# Shaping an antibody against a HypC-family chaperone

This site asks a binder to cover greasy phenylalanine and isoleucine side chains while also accommodating nearby acids, amides and backbone groups. Burying the first kind is favorable, but burying the second without a partner carries a cost. The target is a bacterial hydrogenase formation chaperone of the HypC/HybG/HupF family, and the binder is an antibody Fv. Every structure and binding effect described here is computed, and none has been measured.

Target sequence: MCLAIPMKVIEVKEETAKVECEGIIRDVNIQFLKGVKKGDYLIIHAGIAIEKLDKKEAEKTLRIIKNEIYR

Starting Fv: VH: EVQLQQSGAELVKPGASVKLSCTASGFTITGLLIHWVKQRPEKGLEWIGRIRPKDGDTKYDPKFQDKATITADTSSNTAYLQLSSLTSEDTAVYYCAGQDKSNSVYWGQGTTLTVSS VL: DIQMTQSPASLSASVGETVTITCRASGNITYFLAWYQQKQGKSPQLLVYNANSLADGVPSRFSGSGSGTQYSLKINSLQPEDFGSYYCQHNVRYPQTFGGGTKLEIK

Computed backbone of the complex, before any changes:
Amino acid sequence: MCLAIPMKVIEVKEETAKVECEGIIRDVNIQFLKGVKKGDYLIIHAGIAIEKLDKKEAEKTLRIIKNEIYR
Amino acid sequence: EVQLQQSGAELVKPGASVKLSCTASGFTITGLLIHWVKQRPEKGLEWIGRIRPKDGDTKYDPKFQDKATITADTSSNTAYLQLSSLTSEDTAVYYCAGQDKSNSVYWGQGTTLTVSS
Amino acid sequence: DIQMTQSPASLSASVGETVTITCRASGNITYFLAWYQQKQGKSPQLLVYNANSLADGVPSRFSGSGSGTQYSLKINSLQPEDFGSYYCQHNVRYPQTFGGGTKLEIK
Repeated sequence: MCLAIPMKVIEVKEETAKVECEGIIRDVNIQFLKGVKKGDYLIIHAGIAIEKLDKKEAEKTLRIIKNEIYR
Repeated sequence: EVQLQQSGAELVKPGASVKLSCTASGFTITGLLIHWVKQRPEKGLEWIGRIRPKDGDTKYDPKFQDKATITADTSSNTAYLQLSSLTSEDTAVYYCAGQDKSNSVYWGQGTTLTVSS
Repeated sequence: DIQMTQSPASLSASVGETVTITCRASGNITYFLAWYQQKQGKSPQLLVYNANSLADGVPSRFSGSGSGTQYSLKINSLQPEDFGSYYCQHNVRYPQTFGGGTKLEIK
């Protein structure tokens, strides 16, 4: 589970989305956010998307995390 | 502690409108989703709709689309349910429920609405 | 719209028994299911969210399970305070419908 790690939206349904990180796909609730779209990056807590991240900031964060894990 | 205080019981005549209130304390409603739920005597729970008070977005069950209007006033930390063109079918207890970003749910005490001639 | 079929509609049981209440969804709800308890004359209270996560303060004798379209609430070793009505609800799309309820009565 990518707790506190940005998860990328790969599919949006009405009040839920599928998100992905490192090949793991999860269904999450997006009721608290407006305008969630495929390709957005989200922070998830307790199965709820609580924040939408800027794409460039999310990608920078993921590269930092990847470098710390696979160095 | 989050608490939701609902307005008092209402006795109204058919055809009238009523506006029920739900005031939060211990938390700002902009951090919640506010749901409204109807419970008729001898019936179960029916979801009416919800508002996201942070931006005013609303969703309704189609059955209530022309009956109910949900609003919020963030300055008073209060959500409202307005019911129009009342009939005896609207006689029920109405609950507000606040859902936070941790999946906790807080229920108001309910407001009894009686529609009678 | 997703319809929730809850069974049984009523159930009589004795203190100390284990009971199971079920909800079937008319479409995949992917763990987006909550269970509520409502005692006579009181507001509902959350027991379980996301199908199997216990809400704060809920005794461990309650458990939720299921996936896809089939979900269950299990109550081990019933206590006197567990009698009342139980409802499931999905929140995968609008409307976020409730099941028809289960009235759990003391035998």

H: and L: mark the antibody's heavy and light chains, and unprefixed residues belong to the target. Numbering is sequential along each chain. Each mutant is made from, and compared with, the working design, meaning the best one so far.

## H:K101W

What happens when tryptophan replaces lysine in CDR-H3?

Result: Predicted binding is sharply reduced, so lysine stays. H:Lys101 lies against the target's Phe32 and Ile50, whereas the mutant cannot be placed on the target reliably. A rigid double ring may not fit where a slender, charged chain does.

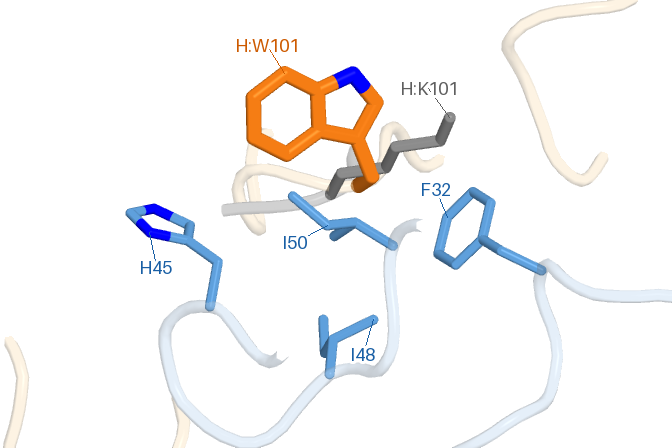
H:K101W near target Phe32, His45, Ile48 and Ile50, with the old side chain gray, the new one orange and target residues blue. Throughout, dashed lines are the polar contacts of just the one model drawn; a bond that most other predictions lack is treated as absent in the text.

## H:Q99L

How does leucine compare with glutamine at this CDR-H3 position?

Result: Predicted affinity rises, and the mutant becomes the working design. H:Gln99 only grazes Gln31, Phe32 and Ile48, but leucine settles against Phe32. H:Ser102 also gains a hydrogen bond to His45. A hydrocarbon probably suits the aromatic ring better than a polar amide does.

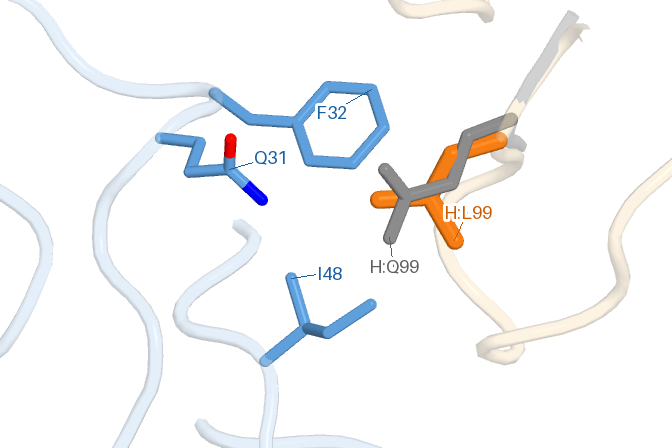
H:Q99L beside target Gln31, Phe32 and Ile48.

## H:L32A and H:R52F

What follows from alanine in CDR-H1 together with phenylalanine in CDR-H2?

Result: Predicted binding is reduced, and neither mutation is kept. H:Ala32, like the leucine, hardly reaches Phe32. H:Phe52 still rests on Phe32 but cannot make arginine's hydrogen bond to the Gln31 backbone. H:Asp55 gains a salt bridge with Lys34, while the H:Leu99–Phe32, H:Ser102–His45 and L:Tyr94–Glu14 contacts disappear. The lost backbone bond is a plausible cause, though the two mutations cannot be separated.

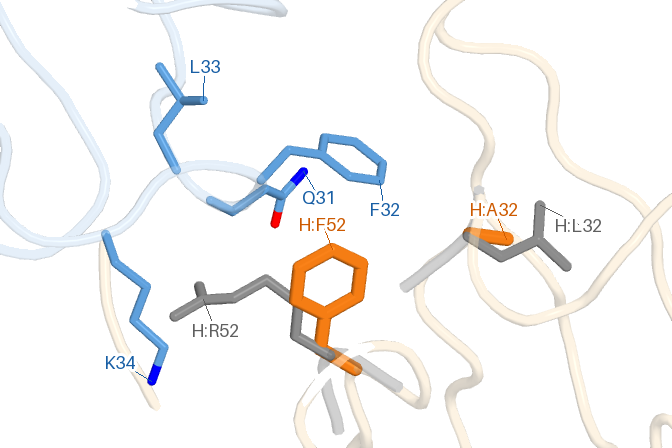
H:R52F and H:L32A with target Gln31, Phe32, Leu33 and Lys34.

## L:T30V

Does it matter if a CDR-L1 threonine becomes the similarly shaped valine?

Result: Predicted binding is essentially unchanged, so threonine remains. Valine sits closer against Asp27, L:Tyr31 engages that residue too, and the L:Asn91 backbone bonds to Asn29. However, L:Tyr94 loses contact with Glu14, and the rearrangement yields no net benefit.

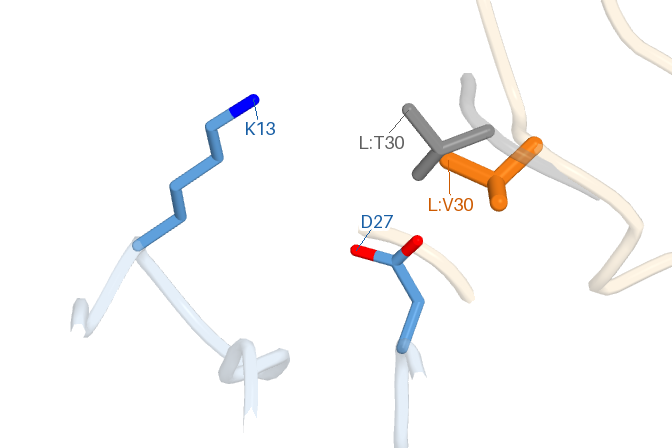
L:T30V near target Lys13 and Asp27.

## L:Y94R

What does arginine do in place of this CDR-L3 tyrosine?

Result: Predicted binding is improved, and the mutation joins the working design. L:Tyr94 lies along Glu14 and Glu15, hydrogen bonding to the latter. Arginine forms a salt bridge with Glu14 and bonds to it through its own backbone as well. Positive charge likely complements this acidic loop better than a neutral ring.

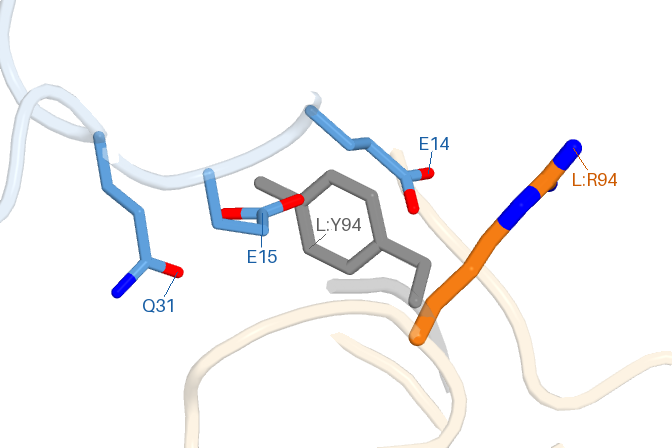
L:Y94R with target Glu14, Glu15 and Gln31.

## H:K101L and L:F32Y

How does the design respond to leucine in CDR-H3 plus tyrosine in CDR-L1?

Result: Predicted affinity falls steeply, and both mutations are dropped. In the working design, H:Lys101 covers Phe32 and Ile50, while L:Phe32 spans Thr16, Asp27, Val28 and Asn29. The mutant has no dependable modelled position on the target, so this pair alone cannot show which change is responsible.

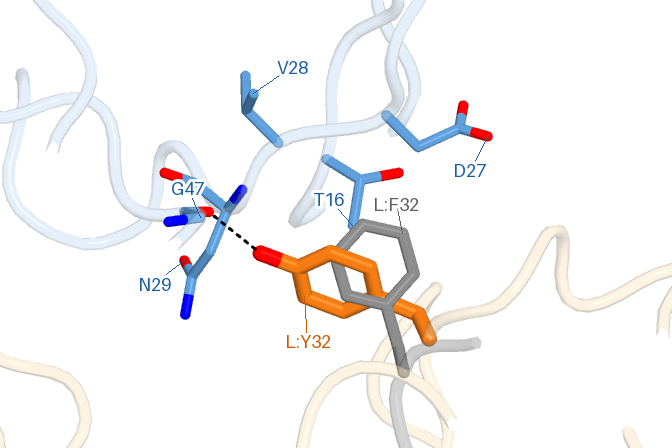
L:F32Y beside target Thr16, Asp27, Val28, Asn29 and Gly47.

## H:K101V

What if the CDR-H3 lysine becomes a compact valine?

Result: Predicted binding is greatly reduced, and lysine is retained. Valine still touches Phe32 and Ile50, so the contacts do not explain the loss. Since both larger and smaller replacements fare badly, lysine's flexible reach or its charge may be what matters.

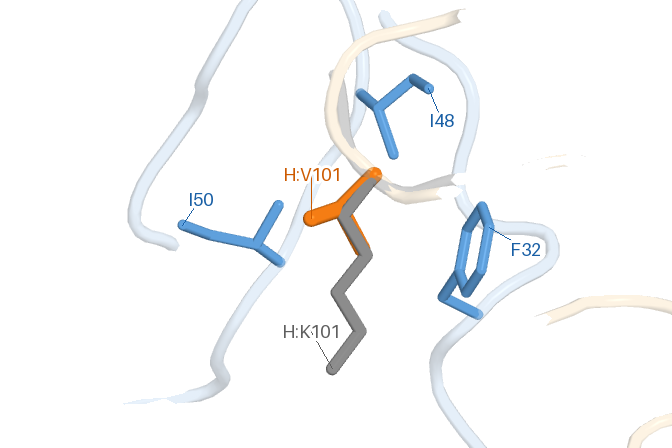
H:K101V near target Phe32, Ile48 and Ile50.

## H:S104N and L:V92Y

What comes of pairing asparagine in CDR-H3 with tyrosine in CDR-L3?

Result: Predicted affinity rises, and both mutations enter the working design. Neither serine nor asparagine at H:104 has a lasting contact with the target. L:Val92 skims Glu15 and Thr16, and tyrosine extends that light touch to Lys13. These faint contacts do not account for the gain, and neither mutation can take sole credit.

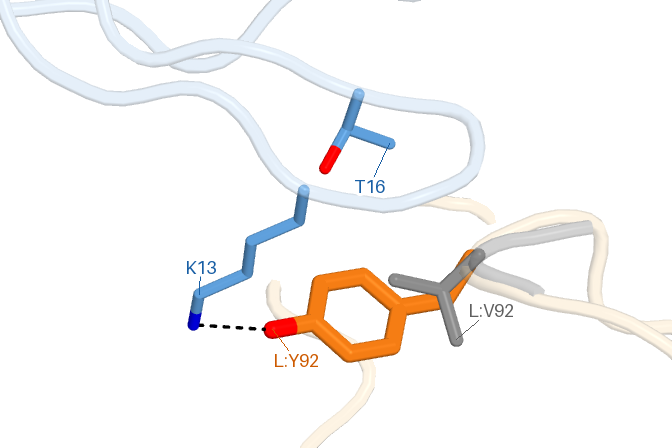
L:V92Y near target Lys13 and Thr16.

## L:Y92L

How does leucine fare in place of the new CDR-L3 tyrosine?

Result: There is no real change in predicted binding, and tyrosine stays. Leucine presses on Thr16, which tyrosine only brushes. Meanwhile, Glu15 loses its salt bridge with L:Arg94 and gains one with H:Arg50, an exchange that may roughly balance.

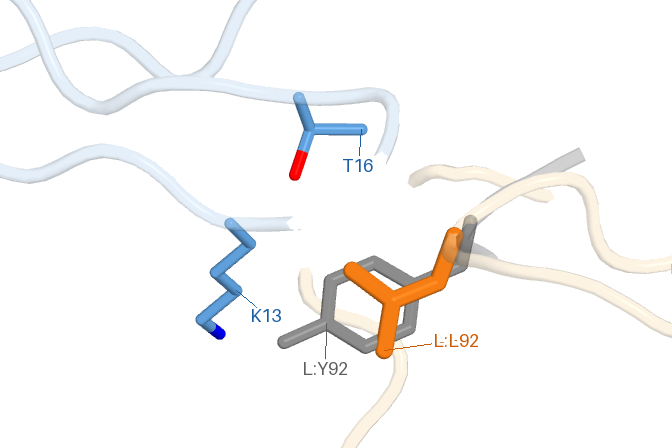
L:Y92L beside target Lys13 and Thr16.

## H:L33M

What is the effect of methionine at this CDR-H1 position?

Result: Predicted affinity falls, so leucine is kept. Both side chains lie against Gln31 and Phe32. With methionine, H:Arg50 pairs with Glu15, but L:Gln96 loses its hydrogen bond to Gln31. Branched leucine may hold this patch in shape better than a more flexible chain.

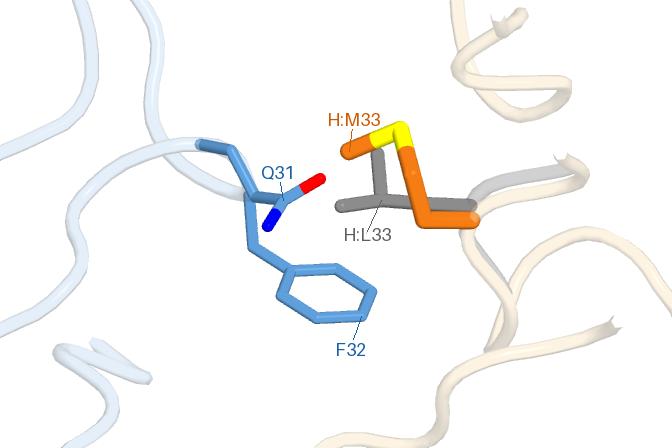
H:L33M against target Gln31 and Phe32.

## L:Y92F

What happens if this CDR-L3 tyrosine loses its hydroxyl?

Result: Predicted binding holds about level, and the working design keeps tyrosine. Phenylalanine rests against Lys13, firming up one of tyrosine's glancing contacts. As leucine performs similarly, neither the hydroxyl nor the ring appears essential.

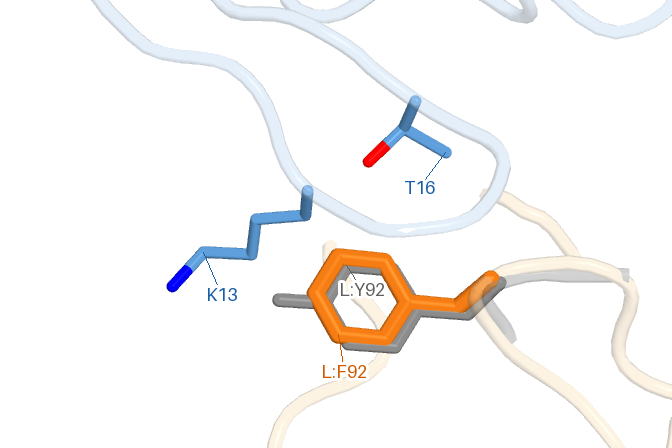
L:Y92F near target Lys13 and Thr16.

## L:Y31N

How does asparagine compare with tyrosine in CDR-L1?

Result: Predicted binding is practically unchanged, and the mutation is not adopted. L:Tyr31 hydrogen bonds to the Asp27 backbone, while the shorter asparagine makes no persistent contact. That bond seems to add little, perhaps because water can substitute for it.

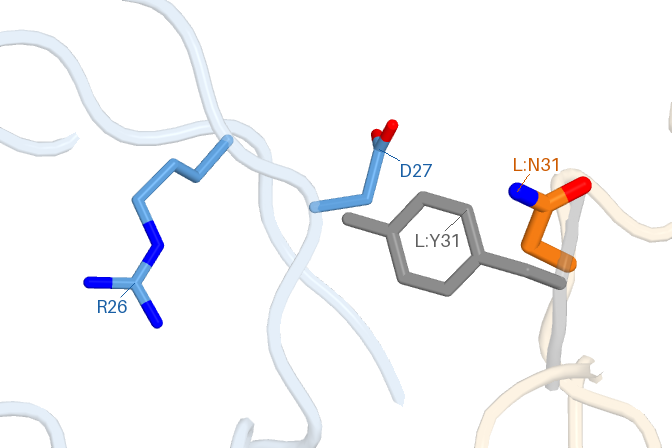
L:Y31N near target Arg26 and Asp27.

## H:S102D

What does an acid do in place of this CDR-H3 serine?

Result: Predicted affinity stays about the same, so serine remains. Aspartate preserves the hydrogen bond to His45 and also leans against that residue. The extra contact may be offset by the cost of stripping water from a charge.

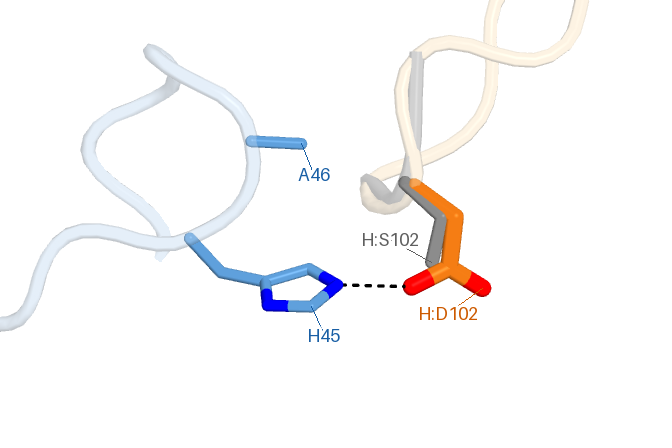
H:S102D beside target His45 and Ala46.

## L:F32Y

How does this CDR-L1 tyrosine behave on its own?

Result: Predicted binding is strongly reduced, and phenylalanine stays. Tyrosine still lies on Thr16, Asp27 and Val28, no longer packs against Asn29, and hydrogen bonds to the backbone of Asp27, Val28 and Asn29. H:Arg50 also pairs with Glu15. The added bonds do not explain a loss, but the hydroxyl may crowd a snug site or be costly to bury. This mutation could also have contributed to the earlier result with H:K101L.

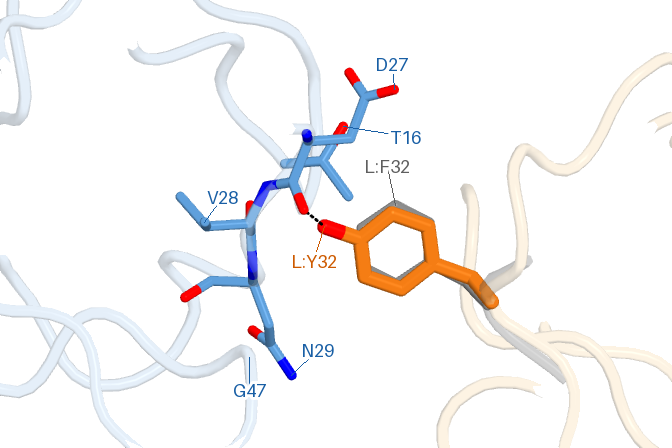
L:F32Y with target Thr16, Asp27, Val28, Asn29 and Gly47.

## H:L32F and H:K101H

What do phenylalanine in CDR-H1 and histidine in CDR-H3 do together?

Result: Predicted affinity falls, and both are set aside. H:Phe32 remains as marginal as leucine, and H:His101 keeps lysine's contacts with Phe32 and Ile50. L:Arg94 loses its backbone bond to Glu14 and its hold on Glu15, which pairs with H:Arg50 instead. The outcome fits a preference for lysine at H:101, although the mutations are not isolated.

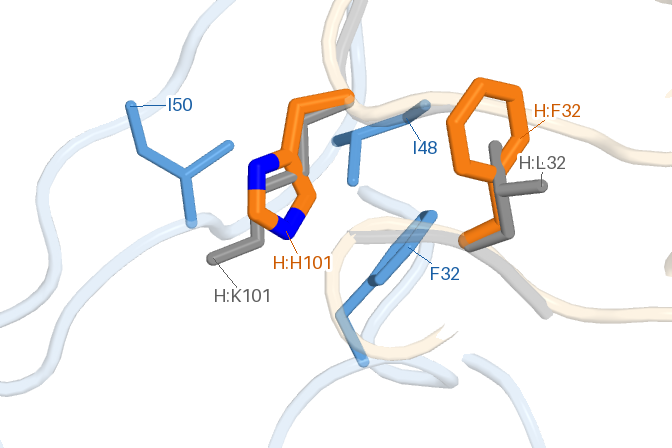
H:K101H and H:L32F with target Phe32, Ile48 and Ile50.

## H:R50K

What changes when lysine replaces arginine in CDR-H2?

Result: Predicted binding is improved, and the mutant becomes the working design. H:Arg50 bridges to Glu15 in the starting design, but by now only grazes Glu15 and Gln31. Lysine forms the salt bridge and hydrogen bonds to Gln31, while L:Gln96 gives up its own bond there. Its compact charged tip may fit between these partners more easily.

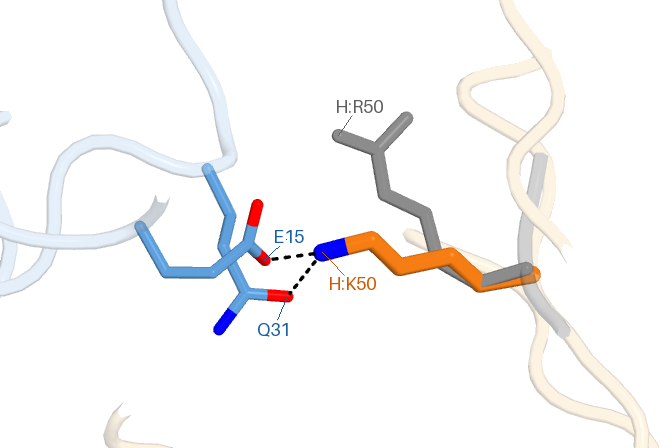
H:R50K with target Glu15 and Gln31.

## The final design

The best design carries H:R50K, H:Q99L, H:S104N, L:V92Y and L:Y94R. Its predicted binding is far better than at the start, and its interface is modelled with confidence. In this complex, L:Arg94 forms salt bridges with both Glu14 and Glu15, and L:Tyr92 hydrogen bonds to Lys13.

Final Fv: VH: EVQLQQSGAELVKPGASVKLSCTASGFTITGLLIHWVKQRPEKGLEWIGKIRPKDGDTKYDPKFQDKATITADTSSNTAYLQLSSLTSEDTAVYYCAGLDKSNNVYWGQGTTLTVSS VL: DIQMTQSPASLSASVGETVTITCRASGNITYFLAWYQQKQGKSPQLLVYNANSLADGVPSRFSGSGSGTQYSLKINSLQPEDFGSYYCQHNYRRPQTFGGGTKLEIK

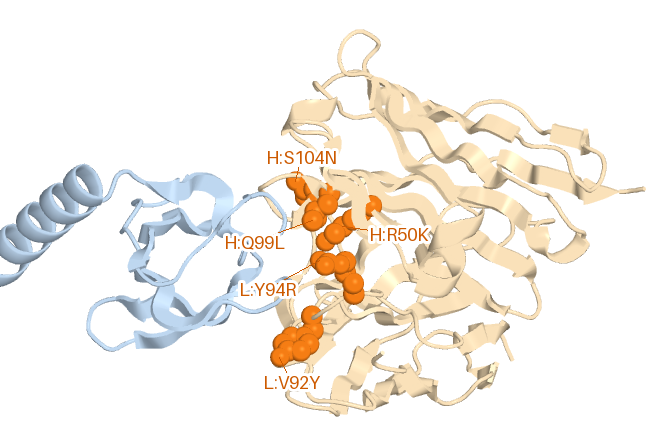
The whole final complex, with the target pale blue, the binder pale orange and side chains that differ from the start as orange spheres.

## What does this target want from a binder?

The predictions favor hydrocarbon around the target's Phe32, supplied by H:Leu33, H:Leu99 and the long chains of H:Arg52 and H:Lys101. The acidic Glu14–Glu15 loop suits positive charge, with arginine at L:94 and lysine at H:50. The surface formed by Thr16 and Asp27 through Asn29 prefers phenylalanine at L:32. Hydrogen bonds from H:Arg52 to the Gln31 backbone, H:Ser102 to His45 and H:Asn103 to the Ala46 backbone complete the interface.

The modelled interface tolerates the substitutions tried at L:30, L:31 and H:102, and accepts tyrosine, leucine or phenylalanine at L:92. The predictions argue most strongly against replacing H:Lys101 or adding a hydroxyl to L:Phe32. They also disfavor methionine at H:33 and the pairing of H:L32A with H:R52F. Extra contacts alone do not reliably raise predicted affinity here.